The surface this binder covers is a largely greasy patch on a polyketide cyclase/dehydrase from Cyanobacteriota, where a helical stretch rich in aromatic residues meets loops bearing leucine, methionine, isoleucine and proline. The binder is a 63-residue minibinder that lays two helices across it.

Target sequence: MILNFSFKFIARKEKISCQFSLYKTYRVLSNAPVDVLWEKLINLGDVSWNPLLDHTNAPQGLRAKPGLIYQAVTRLMPIPIRVFVEKVNPGEFLSLRVLAIPGLENRVTYQVESTLIGTYVSCSITLRGWLSPFLWWMIRPYASQVVRKLAQSAESAQQVS

Starting binder: DLEDLIYRYEISKEYKKLVEREYEYYKKTGEASEEFLEERKIAIEFFSIMIKWLEEKIKKALS

Folding the sequences together gives this model.
């Protein structure tokens, strides 16, 4: 494993190690209405559902709007990351660009879609740059849980109170 | 989780070593741009901060 990562990193030096890329998509079907899922997703002040995040500097009630920049504190790093809200299609699609350090480009997109059998929730992660293998190793145990935890949080909120 | 902390710690140390070797090689040979070398220096500093932070969390988990 360690040698495999080392060879990948070195093998891309010819193009100044900028050629590594990864794209992963996770999708779940939720019993929660699209409205409940969407409101949890765009509430930048409460990211407790996200297993990768601890908190943000967004005030309570601040909703995602294109062009907003906020800071997020992850559970995996000692340094806050900056997040740029790239695109918002209400009730459908949210695109975030994560601005961490040089050598890493990260975009996270979410999609929600209401159907007759429930609401599909999707999360797509794009990583580019010479540090992307390191970030993937760090986040991969949790990345597959993001949409599931979002769905579970929305379903729990629906059933209580 | 202690196992997860140790995993991240070991990977961070391994990655730091690989980047340090790459940095020293290209610094010595002059084959890389100034921008390439600067990016590696920043990454090495980031790994150093990460390693120290993980050591502290592991010590707490063991106490």
């Amino acid at each position: 494993m360690i040698l495999n990562f080392s060879f990948k990193f070195i093998a891309r030096k010819e193009k100044i190690s900028c050629q590594f890329s990864l794209y992963k998509t996770y999708r779940v079907l939720s019993n929660a209405p699209v409205d409940v899922l969407w409101e949890k997703l765009i509430n930048l002040g409460d990211v407790s559902w996200n297993p990768l995040l601890d908190h943000t500097n967004a005030p309570q009630g601040l909703r995602a709007k294109p062009g907003l920049i906020y800071q997020a504190v992850t559970r995996l790093m000692p340094i806050p990351i900056r997040v740029f809200v790239e695109k918002v299609n209400p009730g459908e699609f949210l695109s975030l660009r994560v601005l961490a350090i040089p050598g890493l480009e990260n975009r996270v997109t979410y999609q929600v879609e209401s159907t007759l059998i429930g609401t599909y929730v999707s999360c797509s992660i794009t990583l580019r740059g010479w540090l992307s293998p390191f970030l993937w190793w760090m986040i991969r145990p949790y990345a597959s849980q993001v949409v599931r935890k979002l769905a579970q949080s929305a379903e729990s909120a629906q059933q209580v109170s | 989780d202690l196992e997860d902390l140790i995993y991240r710690y070991e990977i961070s140390k391994e990655y730091k070593k690989l980047v340090e070797r790459e940095y020293e090689y290209y610094k010595k040979t002059g084959e890389a741009s100034e921008e390439f070398l600067e990016e590696r220096k920043i990454a090495i500093e980031f790994f150093s901060i990460m390693i120290k932070w993980l050591e502290e969390k592991i010590k707490k988990a063991l106490s």

Every structure here comes from a model, and every effect on binding is predicted by scoring that model, not measured. Mutations are always in the binder, and each mutant is compared with the baseline, the best design up to that point.

Q: What does F to D at position 46 do? This phenylalanine in the second helix rests against the target's M77, I79 and I101.

A: Computed binding goes down, and the model finds no convincing placement for the mutant. The likely reason is that a short, charged aspartate cannot cover three hydrophobic side chains and is costly to pull out of water. F46 stays.

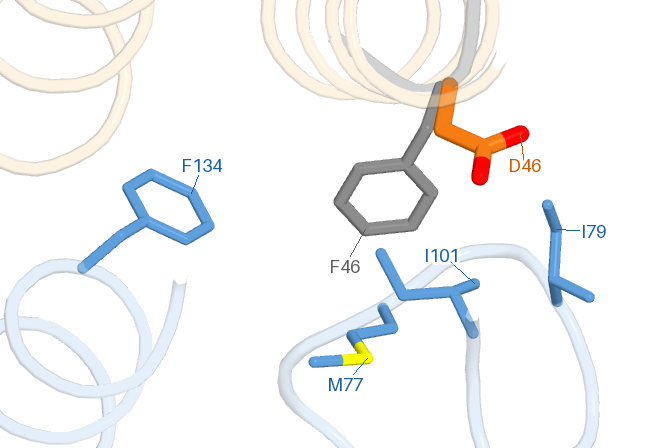
F to D at position 46, overlaid on the baseline's pose, with the old side chain in gray, the new one in orange, and target M77, I79, I101 and F134 in blue. Throughout, dashed lines are the polar contacts of just the one model drawn; only those that persist from model to model count as bonds in the text.

Q: How about Y to F at position 15 with L to R at position 18, both in the first helix? The tyrosine touches target F134, while the leucine has no lasting contact.

A: The pair is predicted to bind better and becomes the baseline. The binder shifts, and F15 meets both P133 and F134 on the target, while R18 stays off the interface. Shedding the hydroxyl may suit this nonpolar spot, though neither mutation is tested alone.

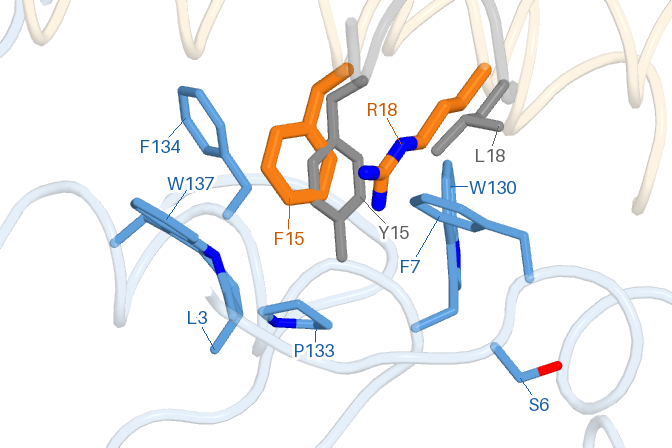
Y to F at position 15 and L to R at position 18, with target residues including W130, P133, F134 and W137.

Q: What follows from F to L at position 15 and E to L at position 31? F15 lies on target P133 and F134, and E31, in the binder's loop, only grazes target K13.

A: Predicted affinity is lower, so both are dropped. No reliable pose emerges. Leucine may be a poor substitute for a flat ring against proline and phenylalanine, but the loop mutation could also contribute.

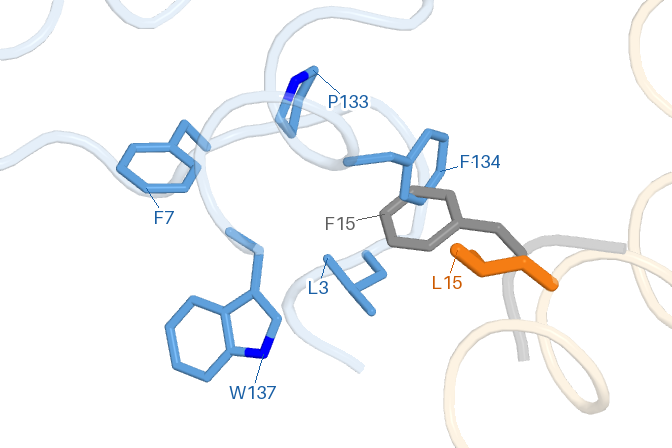
F to L at position 15, near target P133, F134 and W137.

Q: What about F in place of arginine, that is, R to F at position 8? This first-helix residue leans on target M138.

A: Computed binding goes down sharply, and R8 is kept. The model cannot place this mutant with confidence. Arginine offers a flexible, partly greasy stem and a hydrogen-bonding tip, a combination that a rigid ring presumably cannot replace.

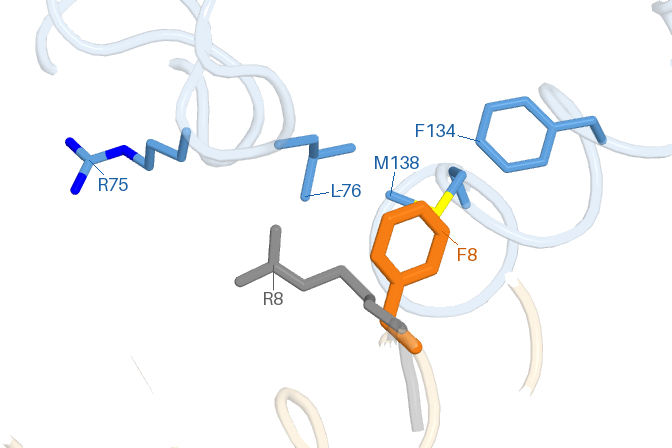
R to F at position 8, overlaid on the baseline's pose, with target R75, L76, F134 and M138.

Q: Where does E to F at position 14 lead? The glutamate sits in the first helix without a steady partner on the target.

A: This mutant is superior by the score and is carried forward. F14 has no steady partner either. Elsewhere, binder R8 gains a hydrogen bond to the backbone of target M138, and binder M50 loses touch with target P78. The effect appears indirect, and the contacts leave its cause unclear.

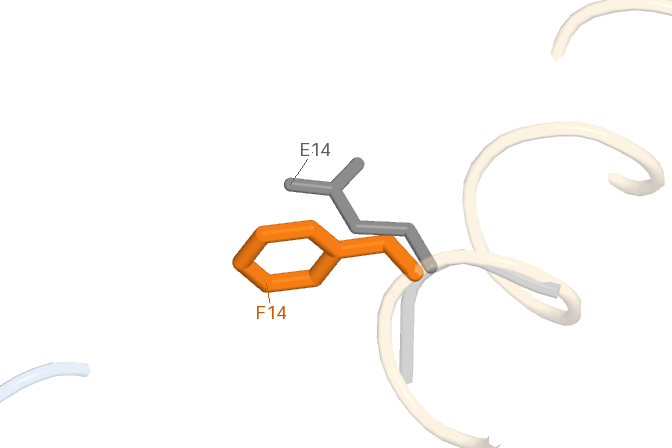
E to F at position 14, with no target residue close enough to draw.

Q: What happens with R to L at position 40 and W to Y at position 53? In the second helix, R40 lies against target W130, and W53 spans target L76, M77 and P78.

A: The mutant is predicted to bind much worse and is set aside. Its pose is uncertain. Tyrosine offers the loop less surface than tryptophan, and leucine lacks arginine's reach and charge beside an aromatic ring. Either loss could be responsible.

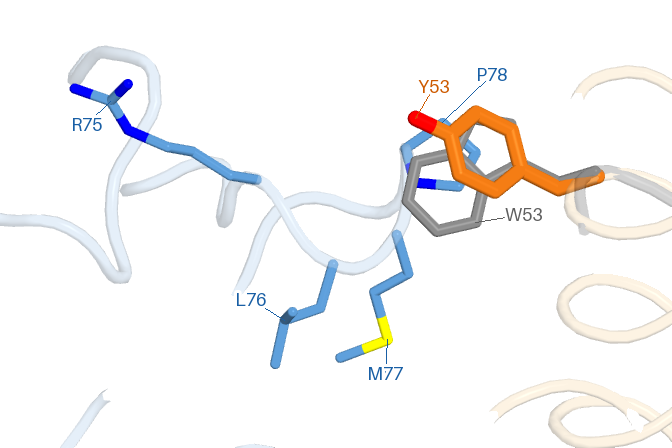
W to Y at position 53, beside target R75, L76, M77 and P78.

Q: How does the binder take F to Q at position 15 with A to M at position 43? F15 covers target P133 and F134, and A43 sits against target W130.

A: Predicted affinity is far lower, and the baseline stands. With no dependable pose, the reasons are inferred: glutamine puts a polar group on a greasy surface, and methionine may crowd a space that fits alanine. Both mutants that remove the ring at 15 have lost ground, though each carries a second mutation.

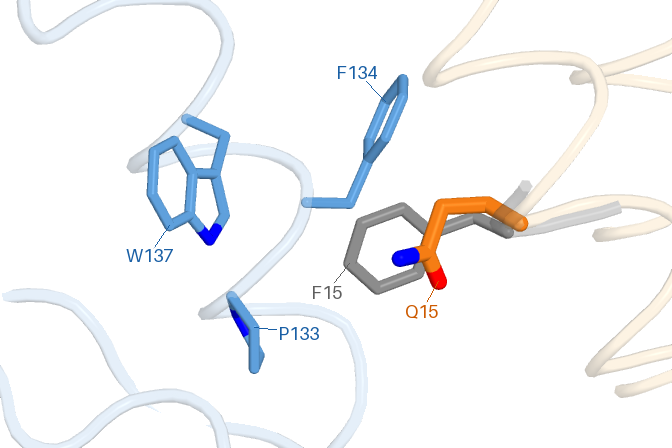
F to Q at position 15, overlaid on the baseline's pose, with target P133, F134 and W137.

Q: What comes of E to L at position 22, a first-helix glutamate with no regular target contact?

A: Computed binding is about the same, so E22 remains. The leucine finds no partner. Binder Y7 picks up a hydrogen bond to target R140 and contact with P141, and binder R8 reaches target L76, but these additions bring no net predicted gain.

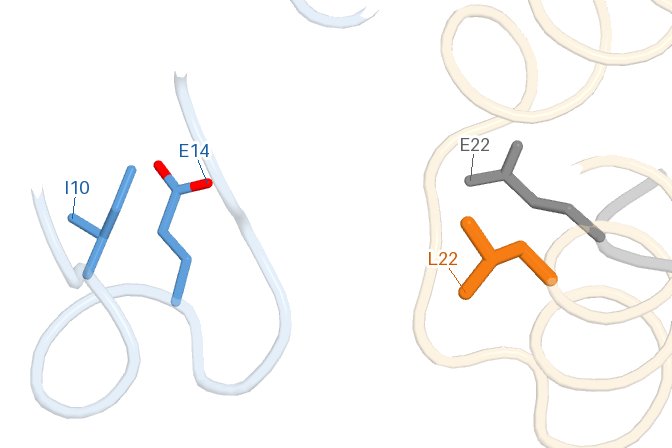
E to L at position 22, with target I10 and E14.

Q: And R to M at position 8, together with S to I at position 33? By now R8 touches target M138 and hydrogen-bonds to its backbone and to target Y142. S33, in the loop, makes no stable contact.

A: By the score this mutant is far inferior, and it is discarded. The model settles on no clear pose. Methionine keeps a flexible stem but lacks the polar tip. Position 33 may play a part, yet the earlier phenylalanine result also suggests that the arginine's hydrogen bonding matters.

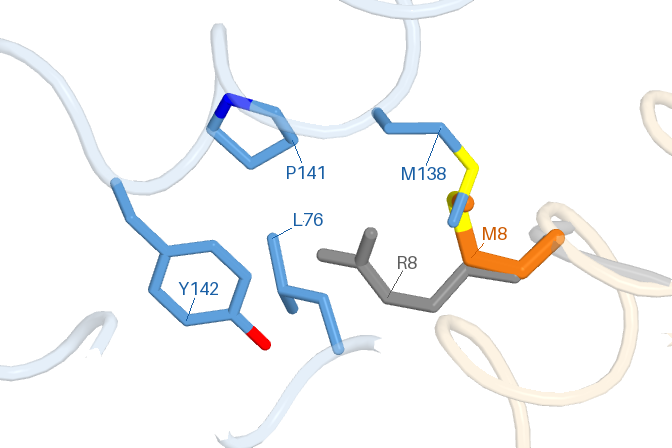
R to M at position 8, overlaid on the baseline's pose, with target L76, M138, P141 and Y142.

Q: What is the effect of Y to L at position 7 and E to K at position 35? Y7 rests on target W137 and hydrogen-bonds to its backbone, while E35, in the second helix, has no consistent contact.

A: Computed binding goes down, and neither is kept. Neither L7 nor K35 holds on to the target. The lost ring and hydroxyl at position 7 are the more obvious explanation, although the charge reversal is not tested separately.

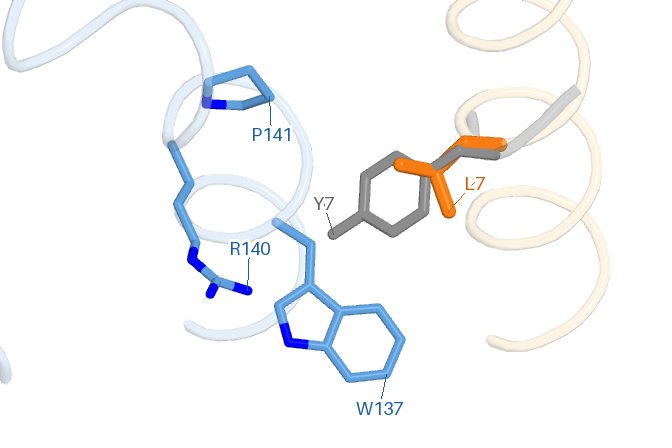
Y to L at position 7, near target W137, R140 and P141.

Q: What about S to T at position 12? This first-helix serine just brushes target F134.

A: Predicted affinity is higher, and T12 joins the baseline. The threonine now sits properly against F134, the pose adjusts, and binder R8 gains contact with target L76. One extra methyl group plausibly fills a small gap beside the ring.

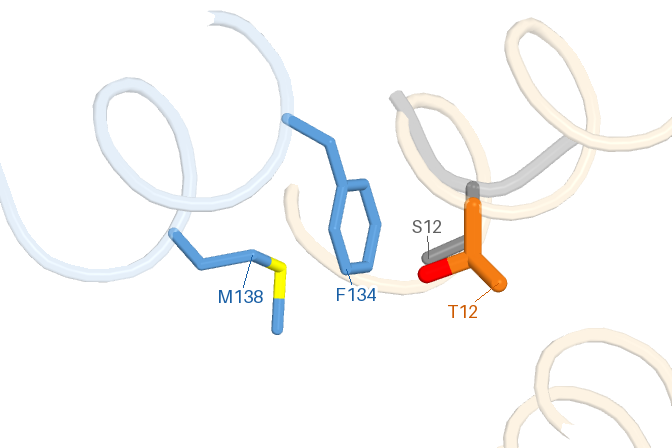
S to T at position 12, with target F134 and M138.

Q: How do V to T at position 19, E to N at position 24 and F to L at position 46 fare together? V19 touches target W130, E24 has no steady contact, and F46 now meets target M77, I101 and F134.

A: The trio is predicted to bind better and becomes the new baseline. In a shifted pose, T19 still touches W130, N24 stays clear, and L46 keeps only I101. Binder F47 also loses target L131. Leucine evidently can serve at 46, but the thinner contacts do not explain the gain, and no single mutation can claim it.

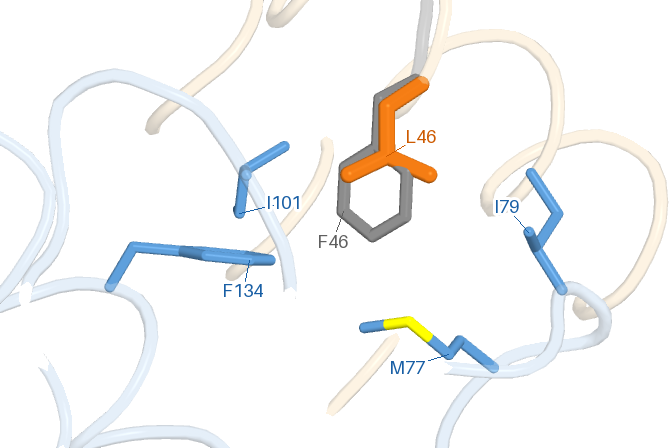
F to L at position 46, with target M77, I79, I101 and F134.

Q: What does E to R at position 56 bring? This second-helix glutamate has no lasting hold on the target.

A: Predicted affinity is essentially unchanged, and E56 stays. The arginine makes no regular contact either, which probably explains why reversing the charge matters so little.

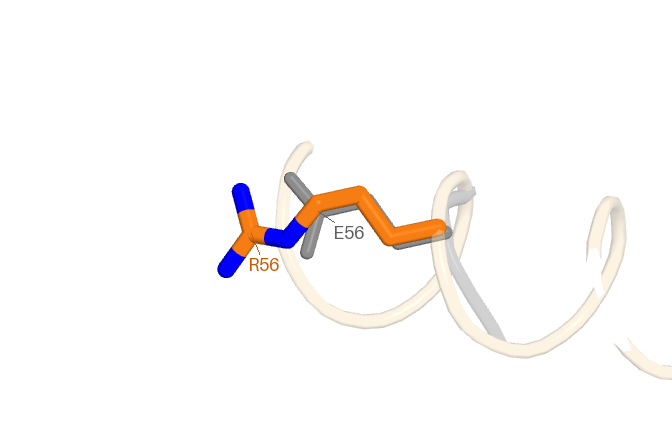
E to R at position 56, with no target residue within drawing range.

Q: And the same swap earlier in that helix, E to R at position 38, also without a steady target partner?

A: The score puts it about level with the baseline, which is retained. The pose moves, but R38 engages nothing on the target, so this position too seems tolerant of either charge.

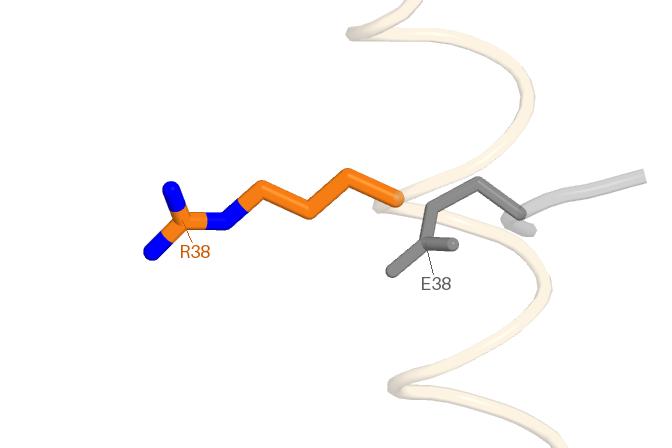
E to R at position 38, with no target residue near enough to show.

Q: What results from I to R at position 11, F to Q at position 36 and L to W at position 46? I11 contacts target F134 and W137, F36 has no steady contact at this stage, and L46 touches target I101.

A: Computed binding goes down a long way, and all three are rejected. W46 reaches target M77, I79 and I101, and Q36 touches target I16, but R11 keeps only W137. As the pose shifts, binder D4 loses its hydrogen bond to target Y142. Binder Y7 loses target P141 and its bond to the W137 backbone, though it forms another to that residue, which binder R8 now touches too. A charge among the aromatic rings, extra bulk at 46, or both may be unseating the first helix.

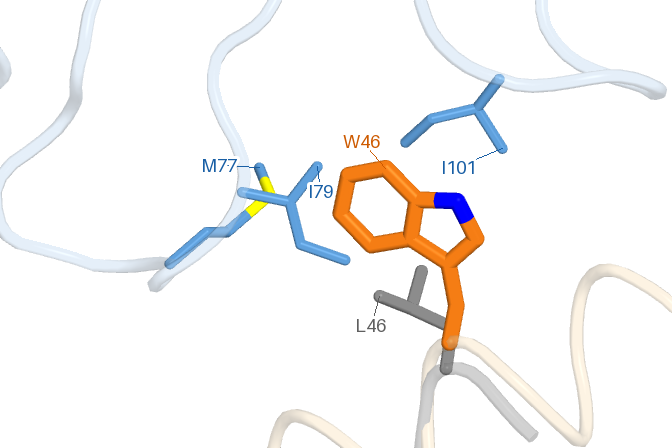
L to W at position 46, with target M77, I79 and I101.

Q: How about E to H at position 39 and I to W at position 42? Both second-helix residues touch target P102, and E39 also hydrogen-bonds to target W130.

A: The mutant is predicted to bind about as well as the baseline and is not adopted. H39 keeps P102 but loses the hydrogen bond, while W42 covers target I101 and P102. Binder L46 trades target I101 for I79, which binder I49 lets go. The gains and losses may simply cancel.

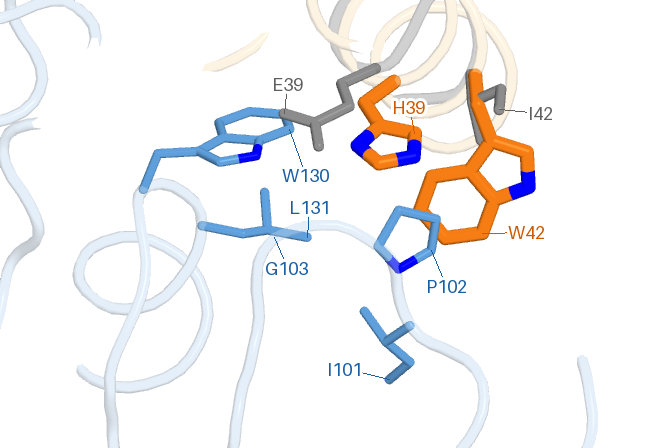
E to H at position 39 and I to W at position 42, with target residues including I101, P102 and W130.

Q: What happens with Y to F at position 7, Y to L at position 26 and L to T at position 46? Y7 touches target W137 and P141 and hydrogen-bonds to the W137 backbone. Y26, in the first helix, touches target A11 and bonds to the backbones of A11 and R12. L46 rests on target I101.

A: Predicted affinity is lower, and the baseline holds. The pose shifts, with F7 keeping only its packing on W137, L26 only its packing on A11, and T46 merely skimming target M77, I79 and I101. Losing both tyrosines' hydrogen bonds and shrinking a hydrophobic contact could each contribute.

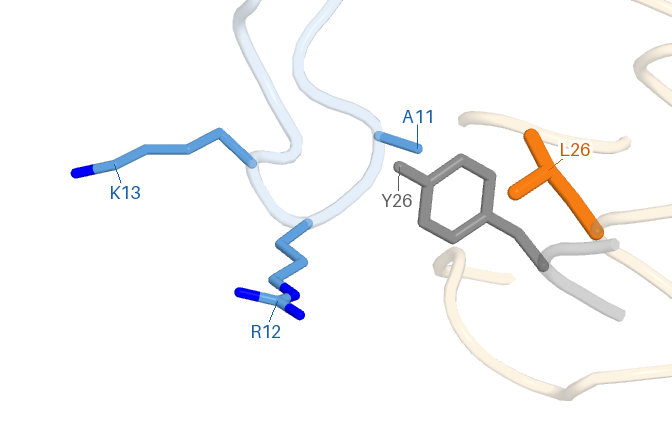
Y to L at position 26, with target A11, R12 and K13.

The best design overall is the one that introduced T19, N24 and L46, on top of the inherited T12, F14, F15 and R18. It is predicted to bind far better than the starting binder, and its modelled interface is confident.

Final binder: DLEDLIYRYEITKFFKKRTEREYNYYKKTGEASEEFLEERKIAIELFSIMIKWLEEKIKKALS

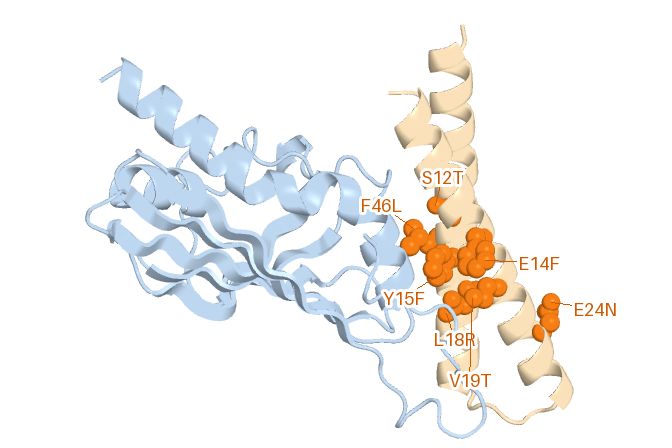
The final complex, with the target in pale blue, the binder in pale orange, and side chains that differ from the start as orange spheres.

The predictions favor a binder that covers the target's P133, F134 and W137 with largely nonpolar side chains: isoleucine at 11, threonine at 12 and phenylalanine at 15, with binder F47 and M50 also meeting F134. Along the target's loops they favor a medium-sized hydrophobic residue at 46 against I101 and a broad tryptophan at 53 over L76, M77 and P78, with binder I42 on P102 and I49 on I79. Target W130 is surrounded by binder T19, E39, R40 and a small A43.

Around that core, the predictions favor side chains that both pack and hydrogen-bond. The clearest case is arginine at 8, which in the final design touches target L76 and M138 and bonds to the backbone of target R75. Tyrosines at 7 and 26 also bond to target backbone, and binder D4 bonds to target Y142.

The single mutants argue most directly against aspartate at 46 and phenylalanine at 8. Combined mutants suggest, less firmly, avoiding a charge at 11, loss of the ring at 15, bulk at 43, a very large or small polar residue at 46, and replacement of Y7, Y26, R40 or W53. Swaps at 22, 38 and 56 make little predicted difference, although position 14 shows that a residue away from the interface can still affect computed binding.